# Tuning a minibinder against an archaeal HEAT repeat protein

The starting design is a 68-residue minibinder that lays its first and third helices across a mostly helical face of its target, a HEAT repeat domain-containing protein from a Thorarchaeota archaeon.

Target sequence: MVDELLREIKSEDQQVVLNAIDRLGILPDSDATSALTACLKDPRYMVRLFAAVQLGERKDPSAIPSLIESLHDSSLFVRQTAAGALENIGGPKALAAVKKAEAEGLLLDELPDGIILGPV

Starting binder sequence: SKKRPESIYVQFWRARSEAIRLALAGQKVDSKELFLRAAERAGDLSPAMQKLVEKQEKLLDEALEEMR

A model of the two together, with the target as the first chain:
Amino acid sequence: MVDELLREIKSEDQQVVLNAIDRLGILPDSDATSALTACLKDPRYMVRLFAAVQLGERKDPSAIPSLIESLHDSSLFVRQTAAGALENIGGPKALAAVKKAEAEGLLLDELPDGIILGPV
Amino acid sequence: SKKRPESIYVQFWRARSEAIRLALAGQKVDSKELFLRAAERAGDLSPAMQKLVEKQEKLLDEALEEMR
Repeated sequence: MVDELLREIKSEDQQVVLNAIDRLGILPDSDATSALTACLKDPRYMVRLFAAVQLGERKDPSAIPSLIESLHDSSLFVRQTAAGALENIGGPKALAAVKKAEAEGLLLDELPDGIILGPV
Repeated sequence: SKKRPESIYVQFWRARSEAIRLALAGQKVDSKELFLRAAERAGDLSPAMQKLVEKQEKLLDEALEEMR
């Protein structure tokens, strides 16, 4: 039931939140996308990461604005995951935002000598 | 071709999704294999891409460790 999942994503127990995010990814309810986009703002990067994964799986275009914001997340892992999710959802706004983030150096940070210095 | 080829971002996103699902099911995750496969699907396995795969593997392993 969506109401229980909405309470579980507010849990202090990260495992409870991550399990709820996984279940929200497959629910047909339209509120599931809204709940997942709220998780993109969680202070725990693992919660933000899982939310971005599931939003890409859902392919709901209503998540695109929130995923675009996640292209500037403090965690490189979250930024890259949001980019993949946006490209999986598709559409000109999503694809343009990923291209812009790539051009700004937010998504791939490689050094020729094998040192990768990305933000956390 | 008029459609965009799948990028490394989609391939890495798929690898993370698979890894997370395996970990939640209590199954073993081979992070290196998942990201090498992702890189192969996106293009060549150049030395620069292999170093990117190593960073992805490290980030995923740290994330999976925190799930416990």

Every structure and effect described here is a computer prediction, with no binding measurements behind it.

On the binder's first helix, Tyr9 nestles among target residues including Ala83, Leu107 and Leu108, while Trp13 lies over the target's Gly56 and Gly84. On the third helix, binder Leu59 and Leu60 meet the target's Phe77, and binder Gln56 hydrogen-bonds to the target's Gln80. Each mutant below is made from the running best and compared with it.

## Glu62Arg

Binder Glu62, on the third helix, only grazes the target's Tyr45. Reversing its charge with arginine is predicted to leave binding about the same. The arginine finds no lasting partner, and the starting design stays in place.

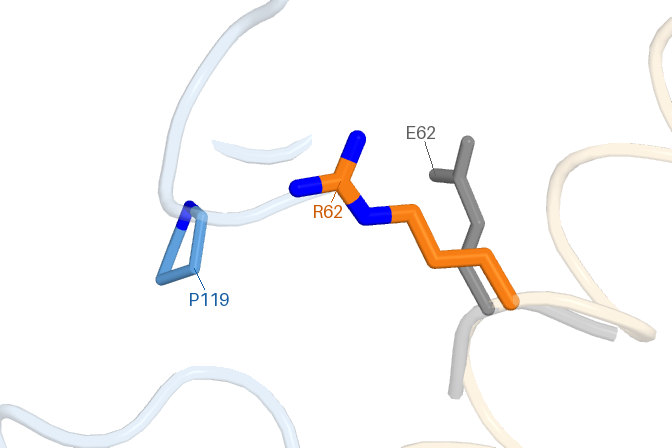
Glu62Arg and target Pro119, with the old side chain in gray, the new one in orange and the target in blue. Only one of the repeated predictions is pictured each time, with dashes for its possible hydrogen bonds; the text counts only contacts that most of the models share.

## Arg4Glu

This replacement reverses the charge of binder Arg4, a loop residue with no stable hold on the target. Predicted binding is essentially unchanged. Glutamate makes no steady contact either, and although some packing rearranges elsewhere, the replacement is not kept.

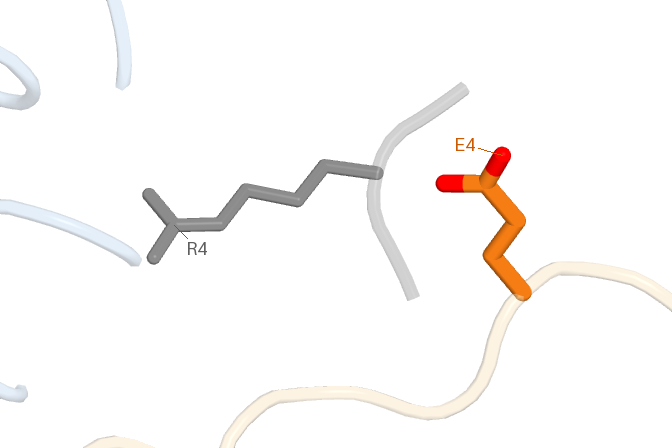
Arg4Glu, with the old binder laid onto the new pose and no target residue close enough to draw.

## Lys55Glu and Ala63Leu

Both replacements fall on the binder's third helix, where Lys55 brushes target Leu76 and Ala63 rests against target Met46. Together they are predicted to strengthen binding, and this mutant becomes the running best.

Leu63 reaches the target's Leu49 and Phe77, while Glu55 only skims its Glu110. Fuller coverage of a hydrophobic patch is a plausible reason, though neither replacement is tested alone.

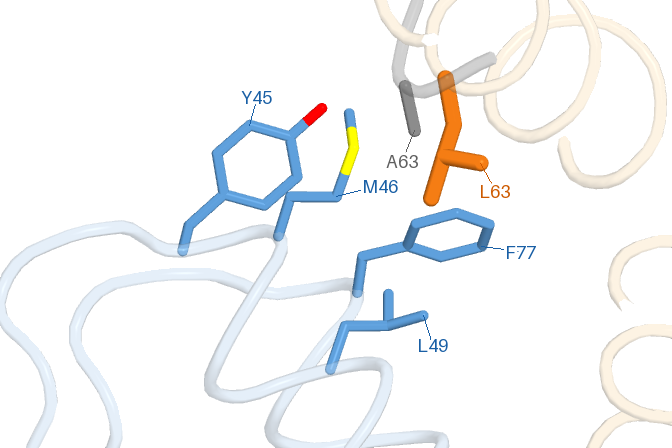
Ala63Leu with target Tyr45, Met46, Leu49 and Phe77.

## Leu59Arg

Binder Leu59 leans on the target's Phe77. An arginine here is predicted to strengthen binding and is carried forward.

Arg59 keeps the contact with that ring and adds a salt bridge to Asp109 in a target loop. Arginine probably suits the spot because its hydrocarbon stem can stand in for leucine while its charged tip reaches the acid. Elsewhere, binder Arg21 gains a salt bridge to target Glu57, though binder Glu55 now sits near the like charge of target Asp109.

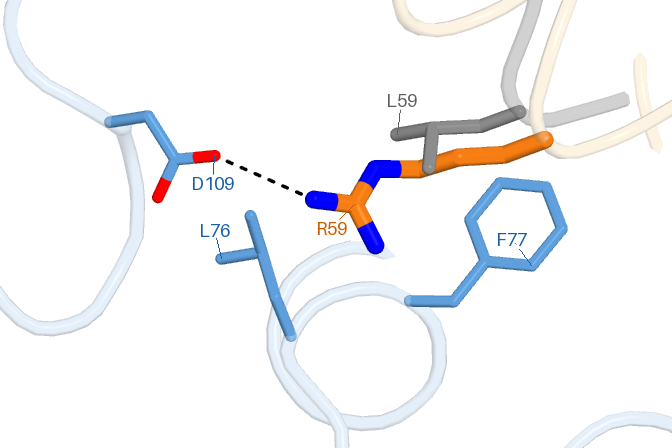
Leu59Arg with target Leu76, Phe77 and Asp109.

## Arg16Asn

On the binder's first helix, Arg16 lies against target Phe77 and hydrogen-bonds to target Gln80. Shortening it to asparagine is predicted to weaken binding, so arginine stays. Asn16 bonds to the target's Thr81 but gives up both earlier contacts, suggesting that a short polar group cannot make up for the lost reach.

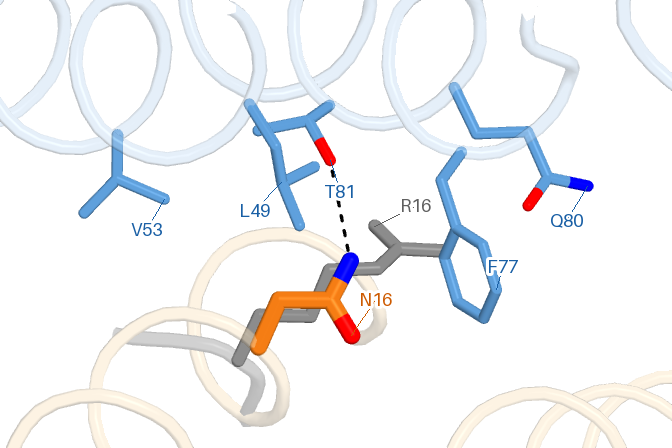
Arg16Asn with target residues including Phe77, Gln80 and Thr81.

## Tyr9Trp

Binder Tyr9 sits among the target's Ala83, Val98, Leu107 and Leu108 and hydrogen-bonds to its Glu102. Tryptophan is predicted to strengthen binding, and it joins the running best.

The new ring keeps the hydrogen bond and the contacts with the alanine and both leucines, and it meets target Gln80 in place of Val98. Binder Val10 also picks up target Asn88. The broader ring may fill this largely hydrophobic site better while still offering a hydrogen bond donor.

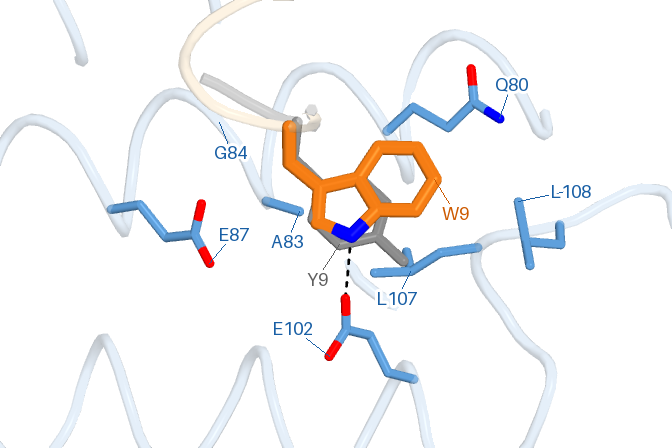
Tyr9Trp with target residues including Gln80, Ala83, Glu102, Leu107 and Leu108.

## Trp13Leu

Binder Trp13 covers the target's Val53, Gly56, Glu57, Gly84, Ala85 and Asn88, and hydrogen-bonds to the backbone of that valine. With leucine in its place, binding is predicted to weaken, and the mutant is set aside.

Leu13 loses the hydrogen bond along with target Glu57 and Ala85. Glycines leave shallow hollows on a helix surface, which a wide, flat ring probably fills better than a small branched chain.

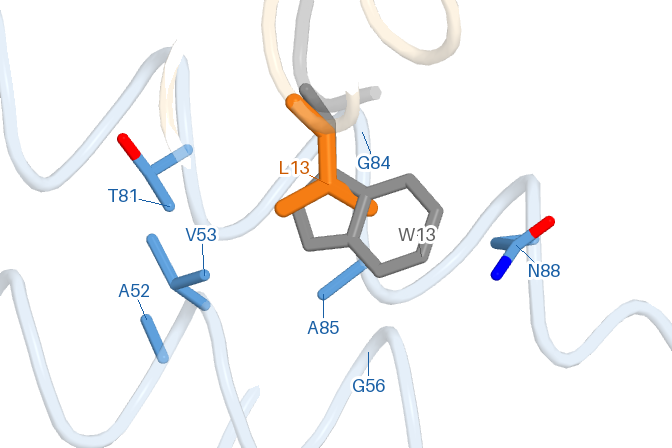
Trp13Leu with target residues including Val53, Gly56, Gly84 and Asn88.

## Arg16Lys and Ser17Leu

Binder Arg16 contacts target Phe77 and Gln80, and its neighbor Ser17 hydrogen-bonds to target Glu57. Replacing them with lysine and leucine is predicted to strengthen binding, and both carry forward.

Lys16 stays on target Phe77 while nestling against target Thr81 and bonding to it. Leu17 settles onto the target's Val53 and Glu57, and binder Ile20 now reaches that valine too. Snugger packing along the first helix may explain the gain, which belongs to the pair.

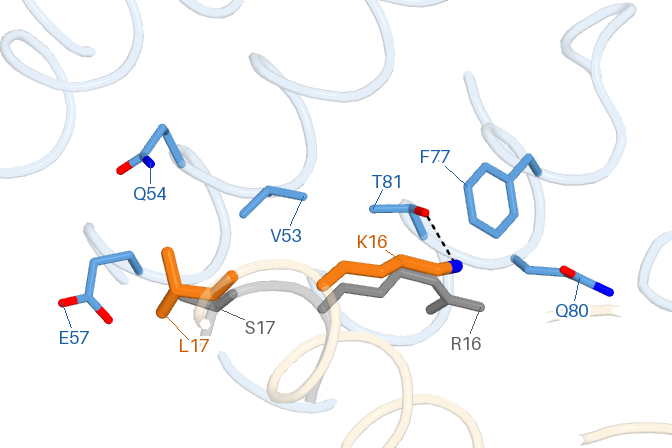
Arg16Lys and Ser17Leu with target residues including Val53, Glu57, Phe77 and Thr81.

## Lys16Asn and Leu17Ala

The same binder positions change again, with Lys16 starting on target Phe77 and Thr81, and Leu17 on target Val53 and Glu57. Asparagine and alanine are predicted to weaken binding and are not adopted.

Asn16 holds only Phe77, Ala17 hardly reaches the leucine's former partners, and binder Ile20 loses target Val53. The shorter side chains seem to leave this stretch underfilled.

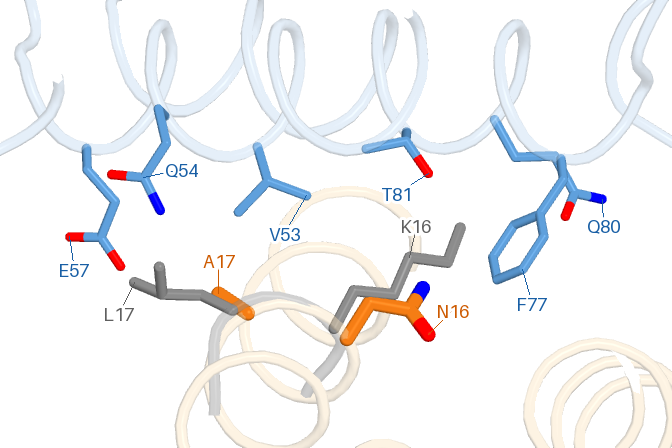
Lys16Asn and Leu17Ala with target residues including Val53, Glu57, Phe77 and Thr81.

## Ile20Val

Binder Ile20 touches the target's Phe50 and Val53. Trimming it to valine makes no clear difference to predicted binding, so isoleucine remains. Val20 keeps only the contact with Phe50, which suggests that the other is dispensable here.

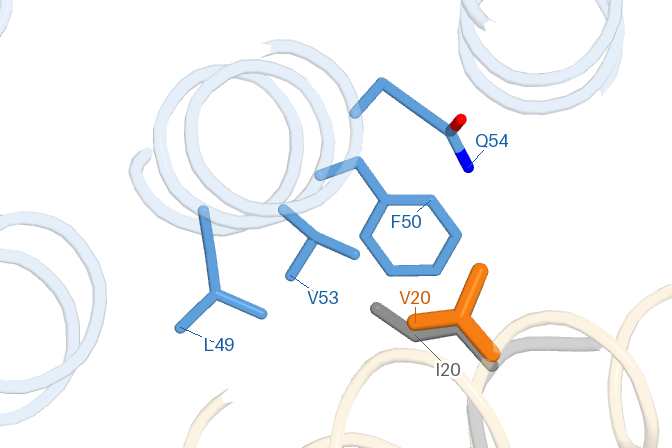
Ile20Val with target Leu49, Phe50, Val53 and Gln54.

## Arg21Ala and Gln56Leu

Binder Arg21 forms a salt bridge with target Glu57, and binder Gln56 hydrogen-bonds to target Gln80. Making them alanine and leucine is predicted to weaken binding greatly, and the running best stands.

Neither new residue holds a steady contact. The binder also shifts, so its Trp9 loses target Leu108, its Trp13 loses packing against target Val53, and its Lys16 loses the bond to target Thr81. The original polar links may help set the pose, though their shares cannot be separated.

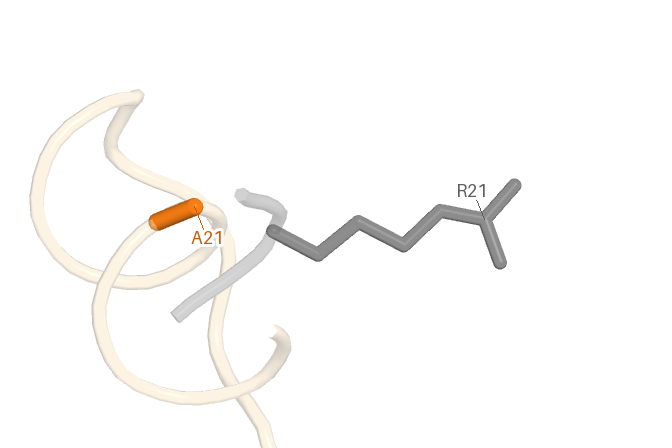
Arg21Ala, with the old binder laid onto the new pose and no target residue close enough to draw.

## Trp13Tyr

This mutant puts tyrosine in place of binder Trp13, which spans the target's Gly56 and Gly84 and bonds to its Val53 backbone. The replacement is predicted to weaken binding, so tryptophan is retained.

Tyr13 preserves most of the packing and still hydrogen-bonds to the target backbone, so the contacts do not readily explain the result. The larger surface of tryptophan may be what counts.

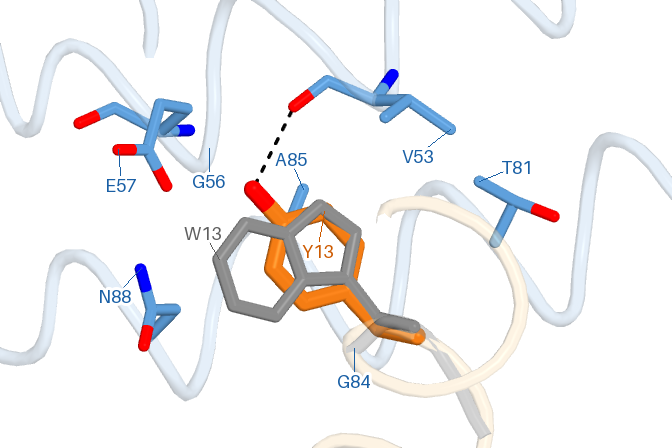
Trp13Tyr with target residues including Val53, Gly56, Glu57 and Gly84.

## Ile20Leu and Glu57Gln

Binder Ile20 rests on target Phe50 and Val53, while the binder's own Glu57, on its third helix, has no regular partner on the target. Binding is predicted to hold level with leucine and glutamine, and neither is kept. Leu20 meets the same residues as isoleucine and Gln57 remains unengaged, so position 20 appears tolerant of different hydrophobic shapes.

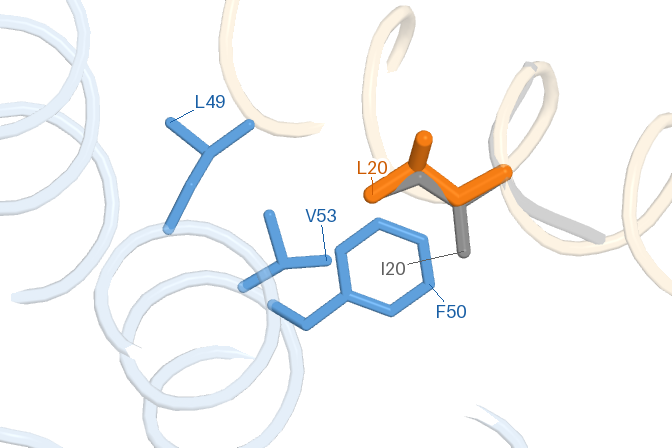
Ile20Leu with target Leu49, Phe50 and Val53.

## Leu17Lys

Binder Leu17 lies across the target's Val53 and Glu57. Lysine here is predicted to bind about equally well, leaving the running best as it is.

Lys17 keeps both contacts and forms a salt bridge with target Glu57, while binder Arg21 loses its bridge to that same acid. One charge pair apparently just takes over from another.

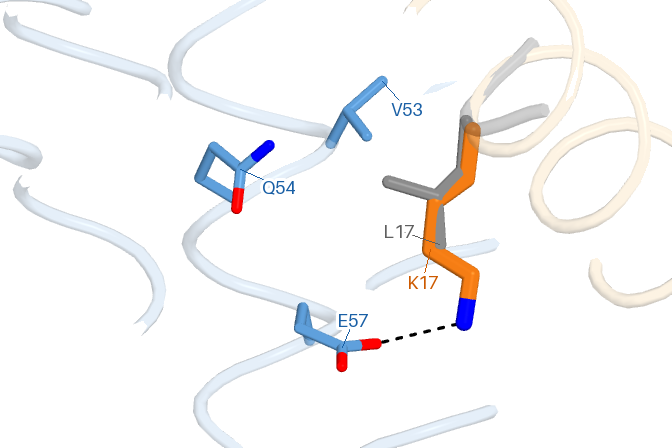
Leu17Lys with target Val53, Gln54 and Glu57.

## Arg21His and Gln56Phe

Histidine and phenylalanine replace binder Arg21 and Gln56, the polar partners of target Glu57 and Gln80. This combination is predicted to weaken binding sharply and is discarded.

His21 hydrogen-bonds to target Asp22, Phe56 leans on target Gln80 without a hydrogen bond, and binder Lys16 loses its packing against target Thr81. The new contacts seem to be poor substitutes for one or both of the original polar links.

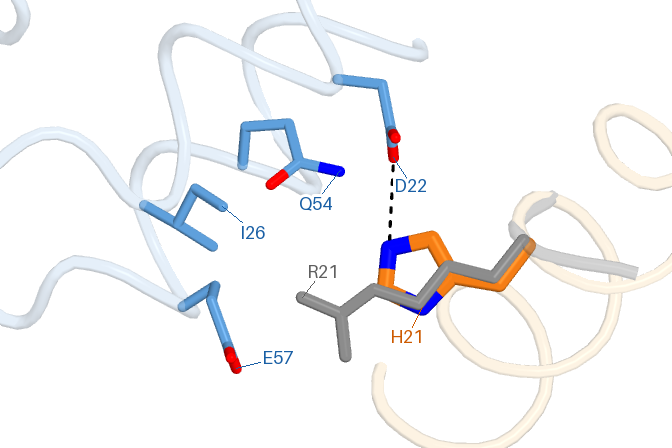
Arg21His with target Asp22, Ile26, Gln54 and Glu57.

## Leu24Val and Arg59Leu

Binder Leu24 touches target Asp22 and Phe50, while binder Arg59 runs along target Leu76 and Phe77 and pairs with target Asp109. Binding is predicted to weaken when they become valine and leucine, so both originals stay.

Val24 only grazes Asp22, and Leu59 retains just Phe77. Losing the salt bridge probably contributes, given the earlier result for Leu59Arg alone, and thinner packing at position 24 may add to the cost.

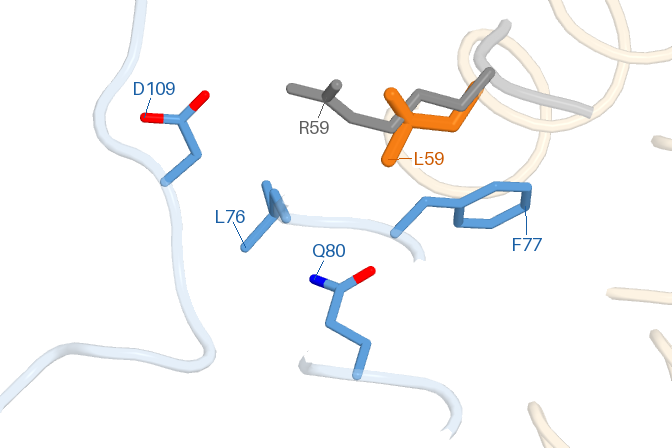
Arg59Leu with target Leu76, Phe77, Gln80 and Asp109.

## Arg21Trp and Leu63Thr

Binder Arg21 pairs with target Glu57, and binder Leu63 sits among target Met46, Leu49 and Phe77. Introducing tryptophan and threonine is predicted to weaken binding, and the mutant is dropped.

Trp21 finds no stable contact. Thr63 keeps Met46 and hydrogen-bonds to target Tyr45, but lets go of the rest of the hydrophobic patch. The lost salt bridge, the lost packing or both could be responsible.

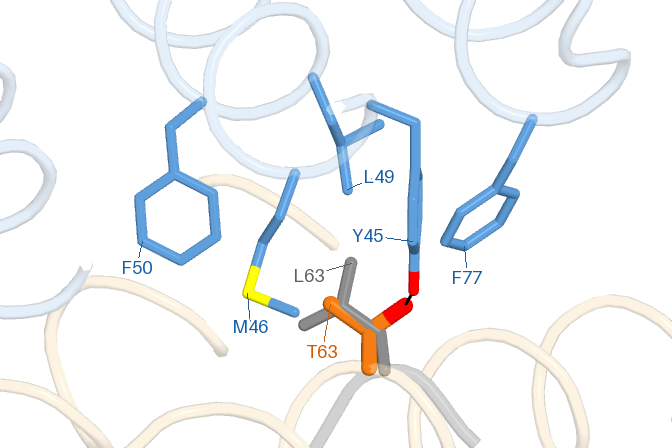
Leu63Thr with target Tyr45, Met46, Leu49, Phe50 and Phe77.

## Lys16Arg and Ile20Leu

Binder Lys16 engages target Phe77 and Thr81, and binder Ile20 meets target Phe50 and Val53. The change to arginine and leucine is predicted to weaken binding and is not carried forward.

Arg16 stays on Phe77 but trades Thr81 for a bond to target Gln80, while Leu20 keeps the isoleucine's partners. Since Ile20Leu made little difference in its earlier pairing, position 16 is the likelier cause.

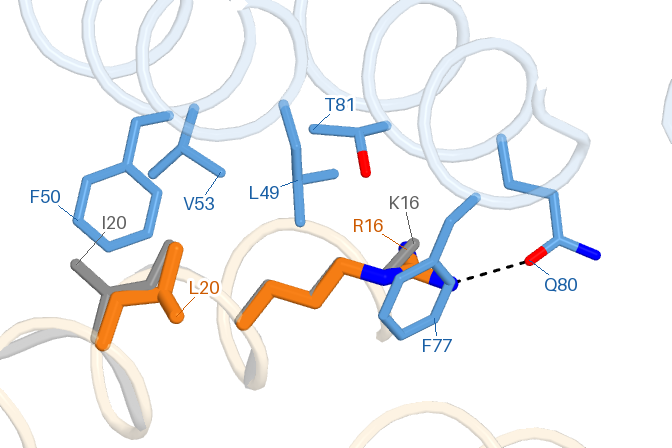
Lys16Arg and Ile20Leu with target residues including Phe50, Val53, Phe77, Gln80 and Thr81.

## Ser1Glu

Ser1, in the loop at the start of the binder, has no persistent contact with the target. Glutamate there is predicted to weaken binding, so serine stays. Glu1 is just as unengaged, and the contacts offer no explanation.

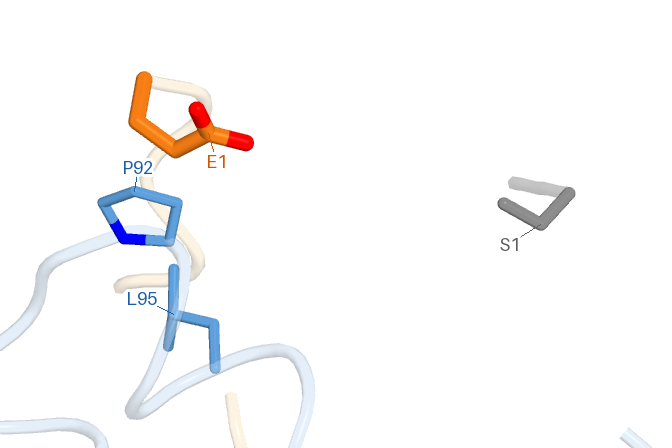
Ser1Glu with target Pro92 and Leu95, the old binder laid onto the new pose.

## The resulting design

The overall best is the mutant that introduced Arg16Lys and Ser17Leu, on top of Lys55Glu, Ala63Leu, Leu59Arg and Tyr9Trp. Together these replacements are predicted to strengthen binding greatly over the start, and the interface is modelled with confidence.

Final binder sequence: SKKRPESIWVQFWRAKLEAIRLALAGQKVDSKELFLRAAERAGDLSPAMQKLVEEQEKRLDELLEEMR

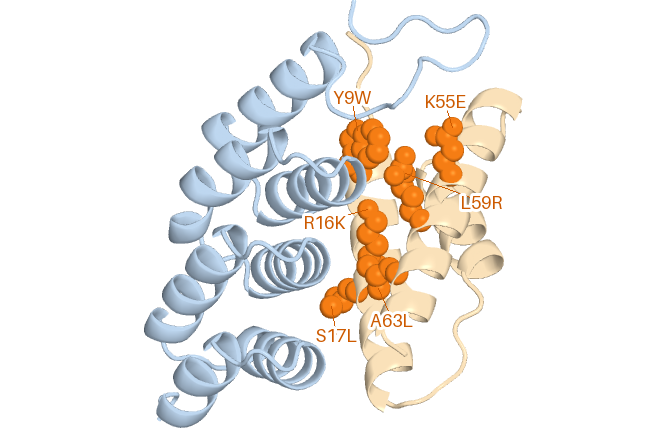
The whole final complex, with the target in pale blue, the binder in pale orange and the side chains that differ from the start as orange spheres.

## What this target wants from a binder

On the binder's first helix, the predictions favor tryptophan at positions 9 and 13, where it combines broad packing with a hydrogen bond, to target Glu102 and the target Val53 backbone respectively. They lean toward lysine at 16, reaching target Phe77 and Thr81, and a side chain at 17 long enough to cover target Val53, such as leucine or lysine. Position 20 accepts isoleucine, valine and probably leucine against target Phe50.

On the third helix, they favor arginine at 59, spanning target Phe77 and Asp109. Leucine at 63 appears to suit the neighboring hydrophobic patch, although that evidence comes from paired replacements.

The largest predicted losses come from replacing binder Arg21 and Gln56 together, so their polar links to target Glu57 and Gln80 are worth preserving. The predictions also argue against smaller side chains at 13, asparagine at 16 and leucine at 59, and they show no benefit from reversing the charge at binder positions 4 or 62, which scarcely meet the target.